Nanobody design against a Mycena maculata 2'-5' RNA ligase family protein

Target, a 2'-5' RNA ligase family protein from Mycena maculata: MPQTYTGITIQFALARGRKRTWMNDLRQGLYPEHGPAHVMLFGPFTISRDHWSGLRDKLEEIAADLEPFVLEECGVYQCNDWVGIQFAQEDDGEQDHFSEIVDELEEWVPKRAVDWPHITVYRGPSRGANIEYFHEWLGTKAIRRRVAALVEDYSRRRGGNGLSVKVTGLELLQNGELVESFPFAV

Starting nanobody, numbered sequentially along the chain: QVQLQESGGGLVQAGGSLRLSCAVSGSDFSRDKVGWYRQAPGKQREFVASINSRGSTLYRDSVKGRFTISRDNAKNTVYLQMNSLKPEDTAVYYCNAAVLGRSRRERTRKYWGQGTQVTVSS

The two are predicted to dock like this:
Amino acid sequence: MPQTYTGITIQFALARGRKRTWMNDLRQGLYPEHGPAHVMLFGPFTISRDHWSGLRDKLEEIAADLEPFVLEECGVYQCNDWVGIQFAQEDDGEQDHFSEIVDELEEWVPKRAVDWPHITVYRGPSRGANIEYFHEWLGTKAIRRRVAALVEDYSRRRGGNGLSVKVTGLELLQNGELVESFPFAV
Amino acid sequence: QVQLQESGGGLVQAGGSLRLSCAVSGSDFSRDKVGWYRQAPGKQREFVASINSRGSTLYRDSVKGRFTISRDNAKNTVYLQMNSLKPEDTAVYYCNAAVLGRSRRERTRKYWGQGTQVTVSS
């Protein structure tokens, strides 16, 4: 019987920087003890031993053909009990790296990719909780409004130079722990 | 080869509605991500709405609840229904299609329409 690997996730590797730090500080304030800010491509899935090495080889192949790229903030999103900052590649380039990467990987991953790149900054009860970052008791809808205001303020204070992430590679994790990194070409 | 044909722009009074259409040809439309961007005078082009191949939608916050993006795969067409229009919605609206490559040597490419003017008067 082949062994299986459980709790596997795939995410973007993100460059360090002021914008990432700001979003990570927001997440740690709103959603503590749930790891750093990240852009997930495939949420937790199970994969067989027989497919594991093929997946790793595919990740390496994809990463070898790509250079770092930027995703820019394009809104704050709420779905049920969670709030996230959404990103898109809005440059004048001829490529859509997110779509390309997830399309290539979906044949190898027994789960559909997330629909849109995003950083989750909060997940919790919709009716509310005491939110230390805001020094207030807030429900998810109110948190979304506060986060949207902070994101808009970030952009306004910098002359329209809003939040973004620089994607530098792919990461394979198990149960939230990094297993292997696949850096893009420089 | 890939062509985007836009229609539905025009002049409308504030509070009115318009429906933009973007017909896509030359690709496997069912696999395309299609969206709308706009550029107002003196401003940078900005994202408005997008719909992926699975029908999931994404909206800029300022249009959420007023605009609806949809797709009809039988007609290879994406629609942007714009309701409760405001003067700040005045812009040239561009359709964009991200067309997946057939292989690793054929990269995903973005294609743009020529743009259609939407003018919302007070």

All structures and binding changes described here came from computational prediction, not from experiment.

1. K33Q+S56M was predicted to bind far more weakly than the starting nanobody, which remained the template. In CDR1, K33 had formed a salt bridge with target D96 and rested against target W116. In CDR2, S56 had hydrogen-bonded to target D115 and W116. The variant could not be placed reliably on the target. Glutamine lacks the charge and methionine the hydroxyl, so either mutation could have been responsible.

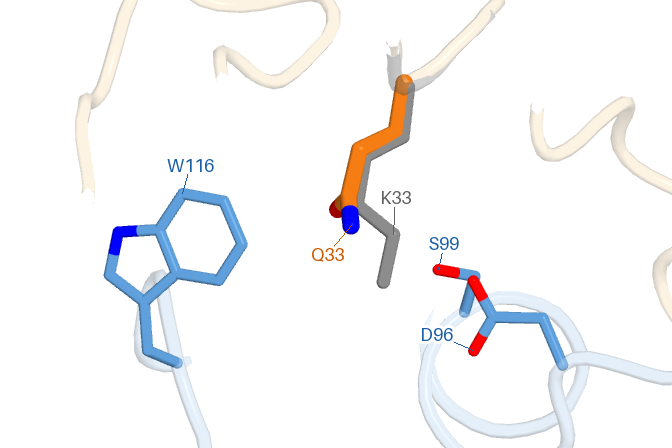
K33Q laid onto the template's pose near target D96, S99 and W116, with the old side chain gray, the new one orange and target residues blue. Here and below, any dashes link polar atoms that lie close in one sampled model; only those that persist from model to model count as bonds in the text.

2. With S50W+T57K, both in CDR2, predicted binding was greatly improved, and this variant became the template. Tryptophan lay against target W116 as serine had, but offered a much broader, aromatic surface. Position 57 only grazed W116, whether threonine or lysine. In CDR3, the binder's T108 and K110 gained hydrogen bonds involving backbone atoms, with target E100 and D91 respectively. The two mutations arrived together, so this comparison could not divide the credit.

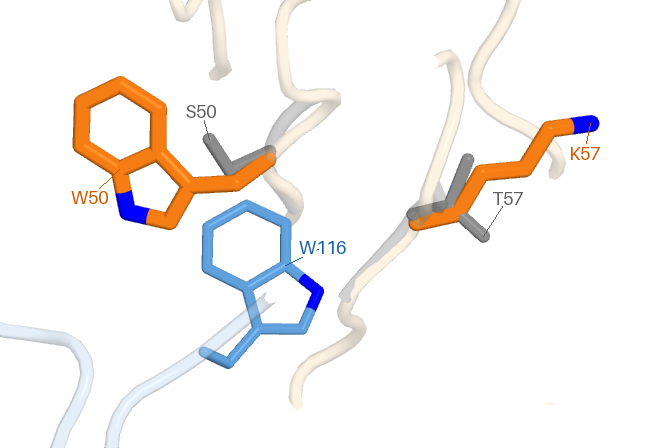
S50W+T57K beside target W116.

3. N52L+L100A was expected to be a much weaker binder than the template. N52 in CDR2 had hydrogen-bonded to target D115 while touching W116, and L100 in CDR3 had lain against the helical target residues S99 and D103. No dependable pose emerged. A leucine side chain cannot make asparagine's hydrogen bond, and alanine covers less of a helix than leucine, but the two possible losses were not separated.

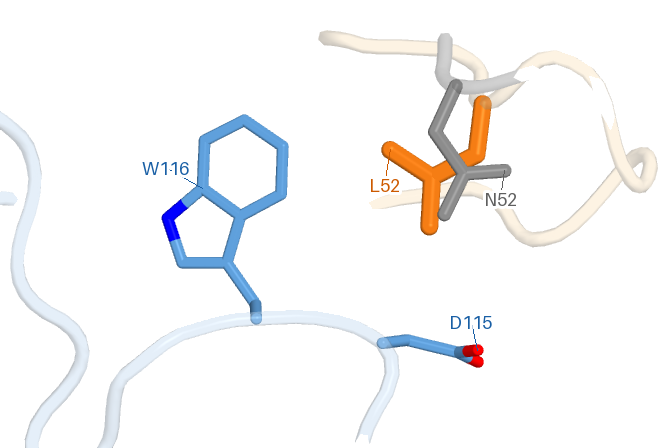
N52L with target D115 and W116.

4. A98V, in CDR3, was far inferior by the score. Valine still touched target D96, as alanine had, but contacts disappeared elsewhere. The binder's framework residue F47 came away from target C74, and its R107 lost both a hydrogen bond to the backbone of target D65 and a salt bridge with target E100. The branched side chain was probably too bulky for this spot and shifted how the nanobody sat.

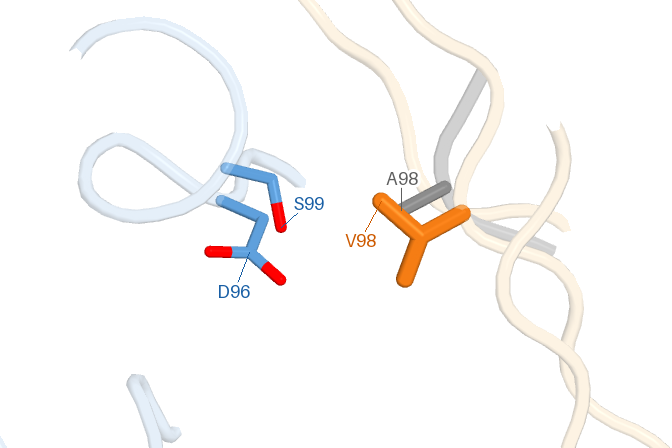
A98V near target D96 and S99.

5. S56R was predicted to bind much worse, and its position on the target was uncertain. The template's serine had fitted against target D115 and W116 and hydrogen-bonded to both. An arginine next to an aspartate might seem a natural match, but this single mutation suggested that a short polar side chain at close range mattered more here than complementary charge.

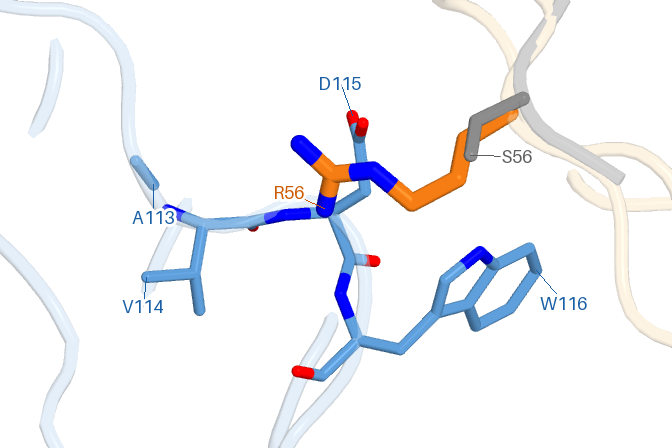
S56R laid onto the template's pose beside target A113, V114, D115 and W116.

6. For S56Y+R104A, predicted binding was sharply reduced. Tyrosine kept a hydroxyl at position 56, but at the far end of a ring, probably out of place for serine's hydrogen bonds. In CDR3, R104 had lain against target E61 and D65, hydrogen-bonded to the E61 backbone and formed salt bridges with target D65 and E104, although it also sat near the positive target K58. Alanine could replace little of this. The variant had no reliable pose, and neither mutation could be singled out.

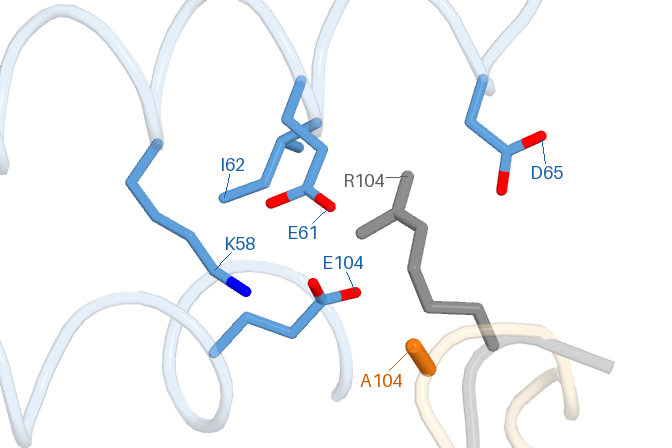
R104A laid onto the template's pose among target K58, E61, I62, D65 and E104.

7. R31S+R109Y was expected to be a far weaker binder. Each mutation removed a salt bridge: R31 in CDR1 had paired with target D103, and R109 in CDR3 with target E94. No trustworthy complex was obtained. Losing two positive charges against so acidic a surface was a plausible cause, though the cost of each remained unknown.

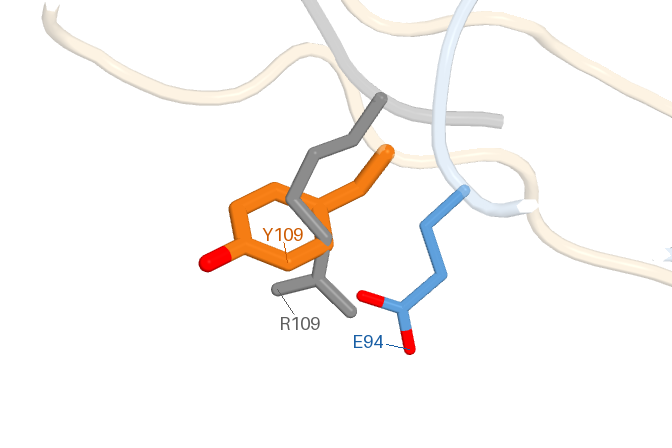
R109Y next to target E94.

8. R54K+R104Y was predicted to bind much more weakly. In CDR2, R54 had formed salt bridges with target E106 and D115 and hydrogen bonds to the backbone of target A113 and V114, while lying against target R112 despite their like charges. Lysine kept only the E106 bridge and the R112 contact, and the binder's N52 lost its hydrogen bond to D115.

Y104 traded arginine's salt bridges for hydrogen bonds with target E61 and E104, touching both as well as D65. The binder's K110 also moved a hydrogen bond from the backbone of target D91 to that of Q95. The thinner network around position 54 was a likely cause, since lysine lacks arginine's broad spread of donors, but tyrosine's part was not isolated.

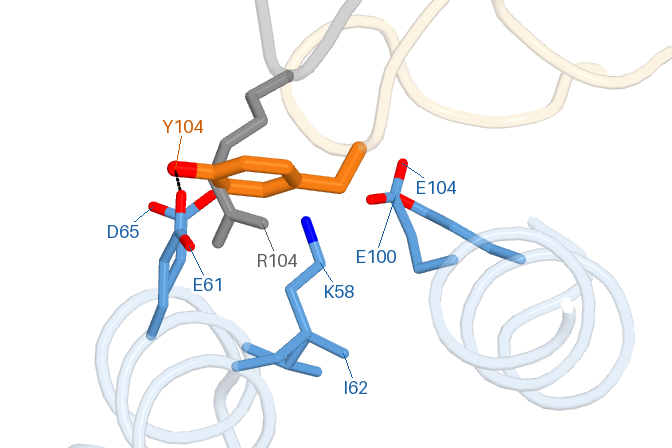
R104Y among target K58, E61, I62, D65, E100 and E104.

9. L58T, in CDR2, was greatly inferior to the template by the score. Leucine had rested on target Q86, in a strand, and on the ring of target W116. With threonine, the binding arrangement could not be determined with confidence. The shorter, more polar side chain presumably failed to provide the same nonpolar cover across these two residues.

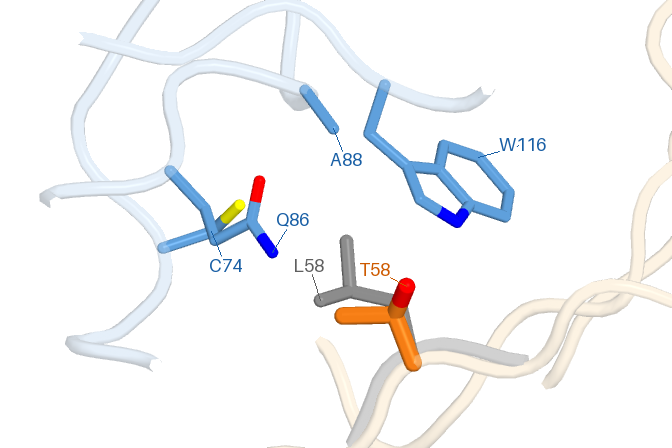
L58T laid onto the template's pose near target C74, Q86, A88 and W116.

10. Predicted binding was heavily reduced by S56W+Y59F, which left no credible pose. Tryptophan put a large ring system where serine had hydrogen-bonded to target D115 and W116. The binder's Y59, also in CDR2, had only brushed target C74, and phenylalanine merely removed its hydroxyl. In light of S56R, position 56 was the likelier source of the loss, though Y59F was not tested alone.

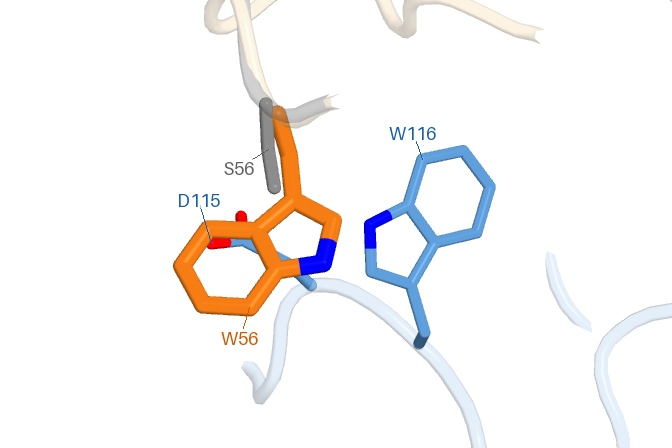
S56W laid onto the template's pose beside target D115 and W116.

11. R54F was predicted to bind far worse, and the variant was not convincingly placed on the target. Phenylalanine removed the like charge next to target R112, but it could make neither the salt bridges to target E106 and D115 nor the hydrogen bonds to the A113 and V114 backbone. As with the lysine variant, the result suggested that this site depended on arginine's ability to engage several acceptors at once.

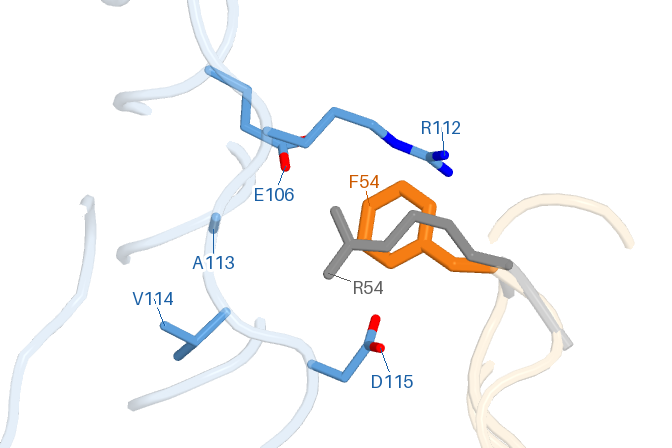
R54F laid onto the template's pose among target E106, R112, A113, V114 and D115.

12. R104W was predicted to bind more tightly and became the new template. It gave up arginine's salt bridges and its contacts with target E61, but also removed the positive charge near target K58. Tryptophan settled against target I62, D65, L66, E100, I101 and E104, between two helices, and hydrogen-bonded to D65. The binder's T108 gained a hydrogen bond to the backbone of target D96, and its K110 switched from the backbone of target D91 to that of Q95.

The gain probably came from reaching the hydrophobic I62, L66 and I101 among the acidic residues. Neither arginine nor the tyrosine in variant 8 had packed against these three.

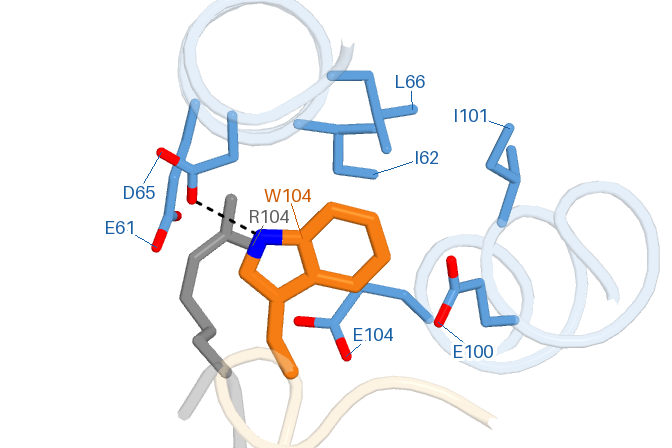
R104W among target E61, I62, D65, L66, E100, I101 and E104.

13. Y59R was expected to be a much weaker binder than the new template, and it yielded no reliable complex. Tyrosine had made only marginal contact with target C74, so the interface contacts did not explain the loss. One possibility was that its ring helped support CDR2 within the nanobody itself.

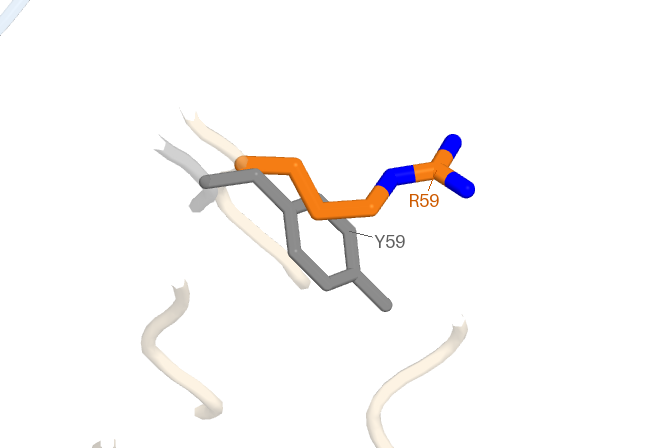
Y59R, with no target residue close enough to be drawn.

14. S56V+R107Y was far inferior by the score, with no well-defined pose. Valine is fairly small, but it is branched and lacks the hydroxyl that serine had presented to target D115 and W116. In CDR3, R107 had lain along target Q95 and E100 and formed a salt bridge with E100, which tyrosine could not reproduce. Either change, or both, could have caused the drop.

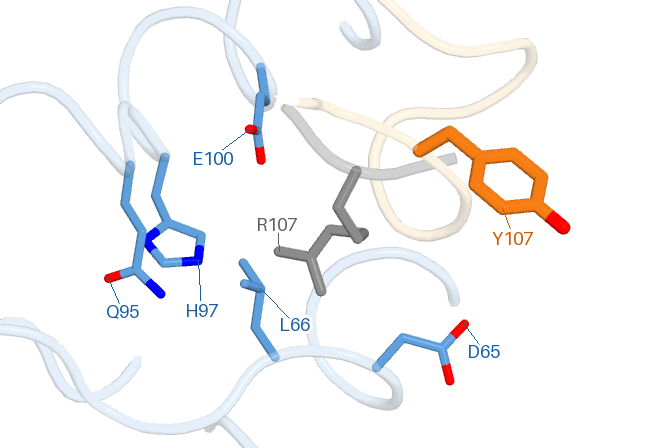
R107Y near target D65, L66, Q95, H97 and E100.

15. With K33R+W50S, predicted binding was greatly reduced and the pose was again uncertain. The binder's K33 and W50 had both rested against target W116, and K33 had also paired with target D96. Arginine kept the charge but brought a wider, differently shaped tip, while serine removed the aromatic ring. Both mutations thus altered the surface facing the same target tryptophan.

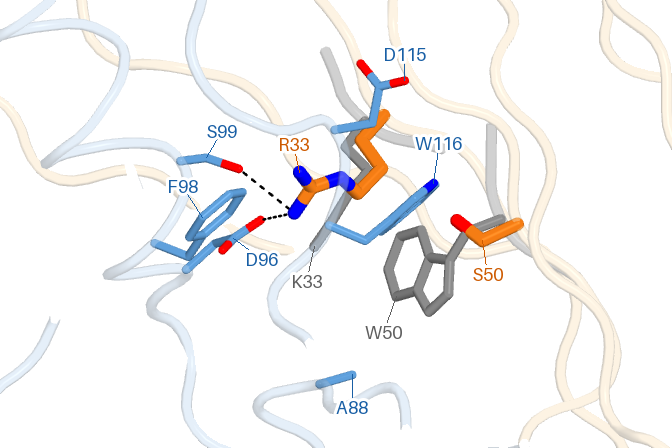
K33R+W50S near target A88, D96, F98, S99, D115 and W116.

16. W50S alone was predicted to bind worse than the template, so W50 was kept. Serine still touched target W116, presumably over a smaller area. The binder's T108 gained a hydrogen bond to target E100 and its W112 a contact with target D91, but these did not compensate. Because K57 was still present, this reversal showed that W50 made its own contribution to predicted binding. The loss was milder than in variant 15, implying that K33R had done additional harm there.

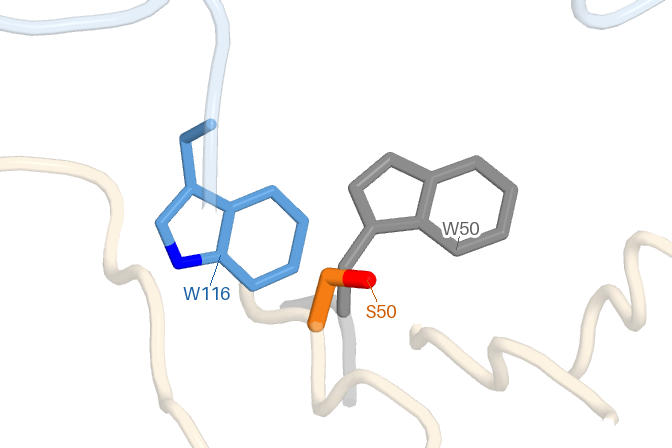
W50S beside target W116.

The best design overall was variant 12, carrying S50W+T57K+R104W. It was predicted to bind far better than the starting nanobody, and its interface was modelled with confidence.

Final nanobody: QVQLQESGGGLVQAGGSLRLSCAVSGSDFSRDKVGWYRQAPGKQREFVAWINSRGSKLYRDSVKGRFTISRDNAKNTVYLQMNSLKPEDTAVYYCNAAVLGRSWRERTRKYWGQGTQVTVSS

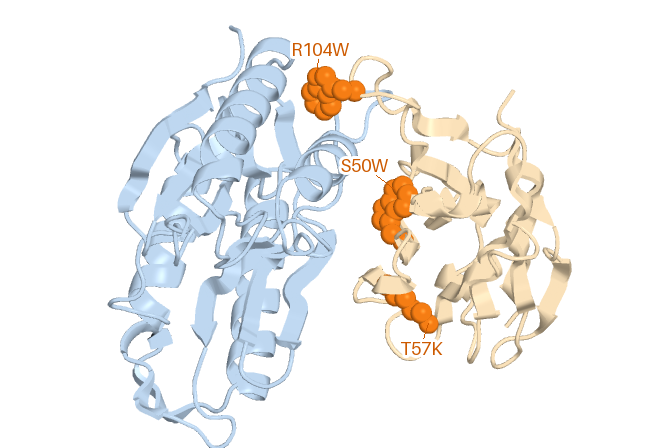
The whole final complex, with the target pale blue, the binder pale orange and the side chains that differ from the start as orange spheres.

Around target D115 and W116, the predictions favored a closely fitted set of binder side chains: tryptophan at 50, leucine at 58, arginine at 54 and serine at 56. Every variant that replaced S56 fared much worse, although only S56R was tested alone. N52 and K33 also served this patch and appeared worth keeping, on the evidence of paired mutations. The value of K57 was never established.

At the target's helices, the predictions favored tryptophan at binder position 104, where it reached I62, L66 and I101, and the small alanine at 98, against D96. The final design also kept L100 on the helix, T108 and K110 along the target's E94 to D96 loop, and salt bridges from R31, K33 and R107 to target D103, D96 and E100.

The predictions argued against extra bulk at 56 or 98, a shorter polar residue at 58, loss of arginine's hydrogen-bond network at 54, and arginine at 59. Although this target surface was acidic, positive charge alone was a poor guide: the predictions favored it where it anchored a polar network, and preferred large aromatic side chains at 50 and 104, where nonpolar surface was within reach.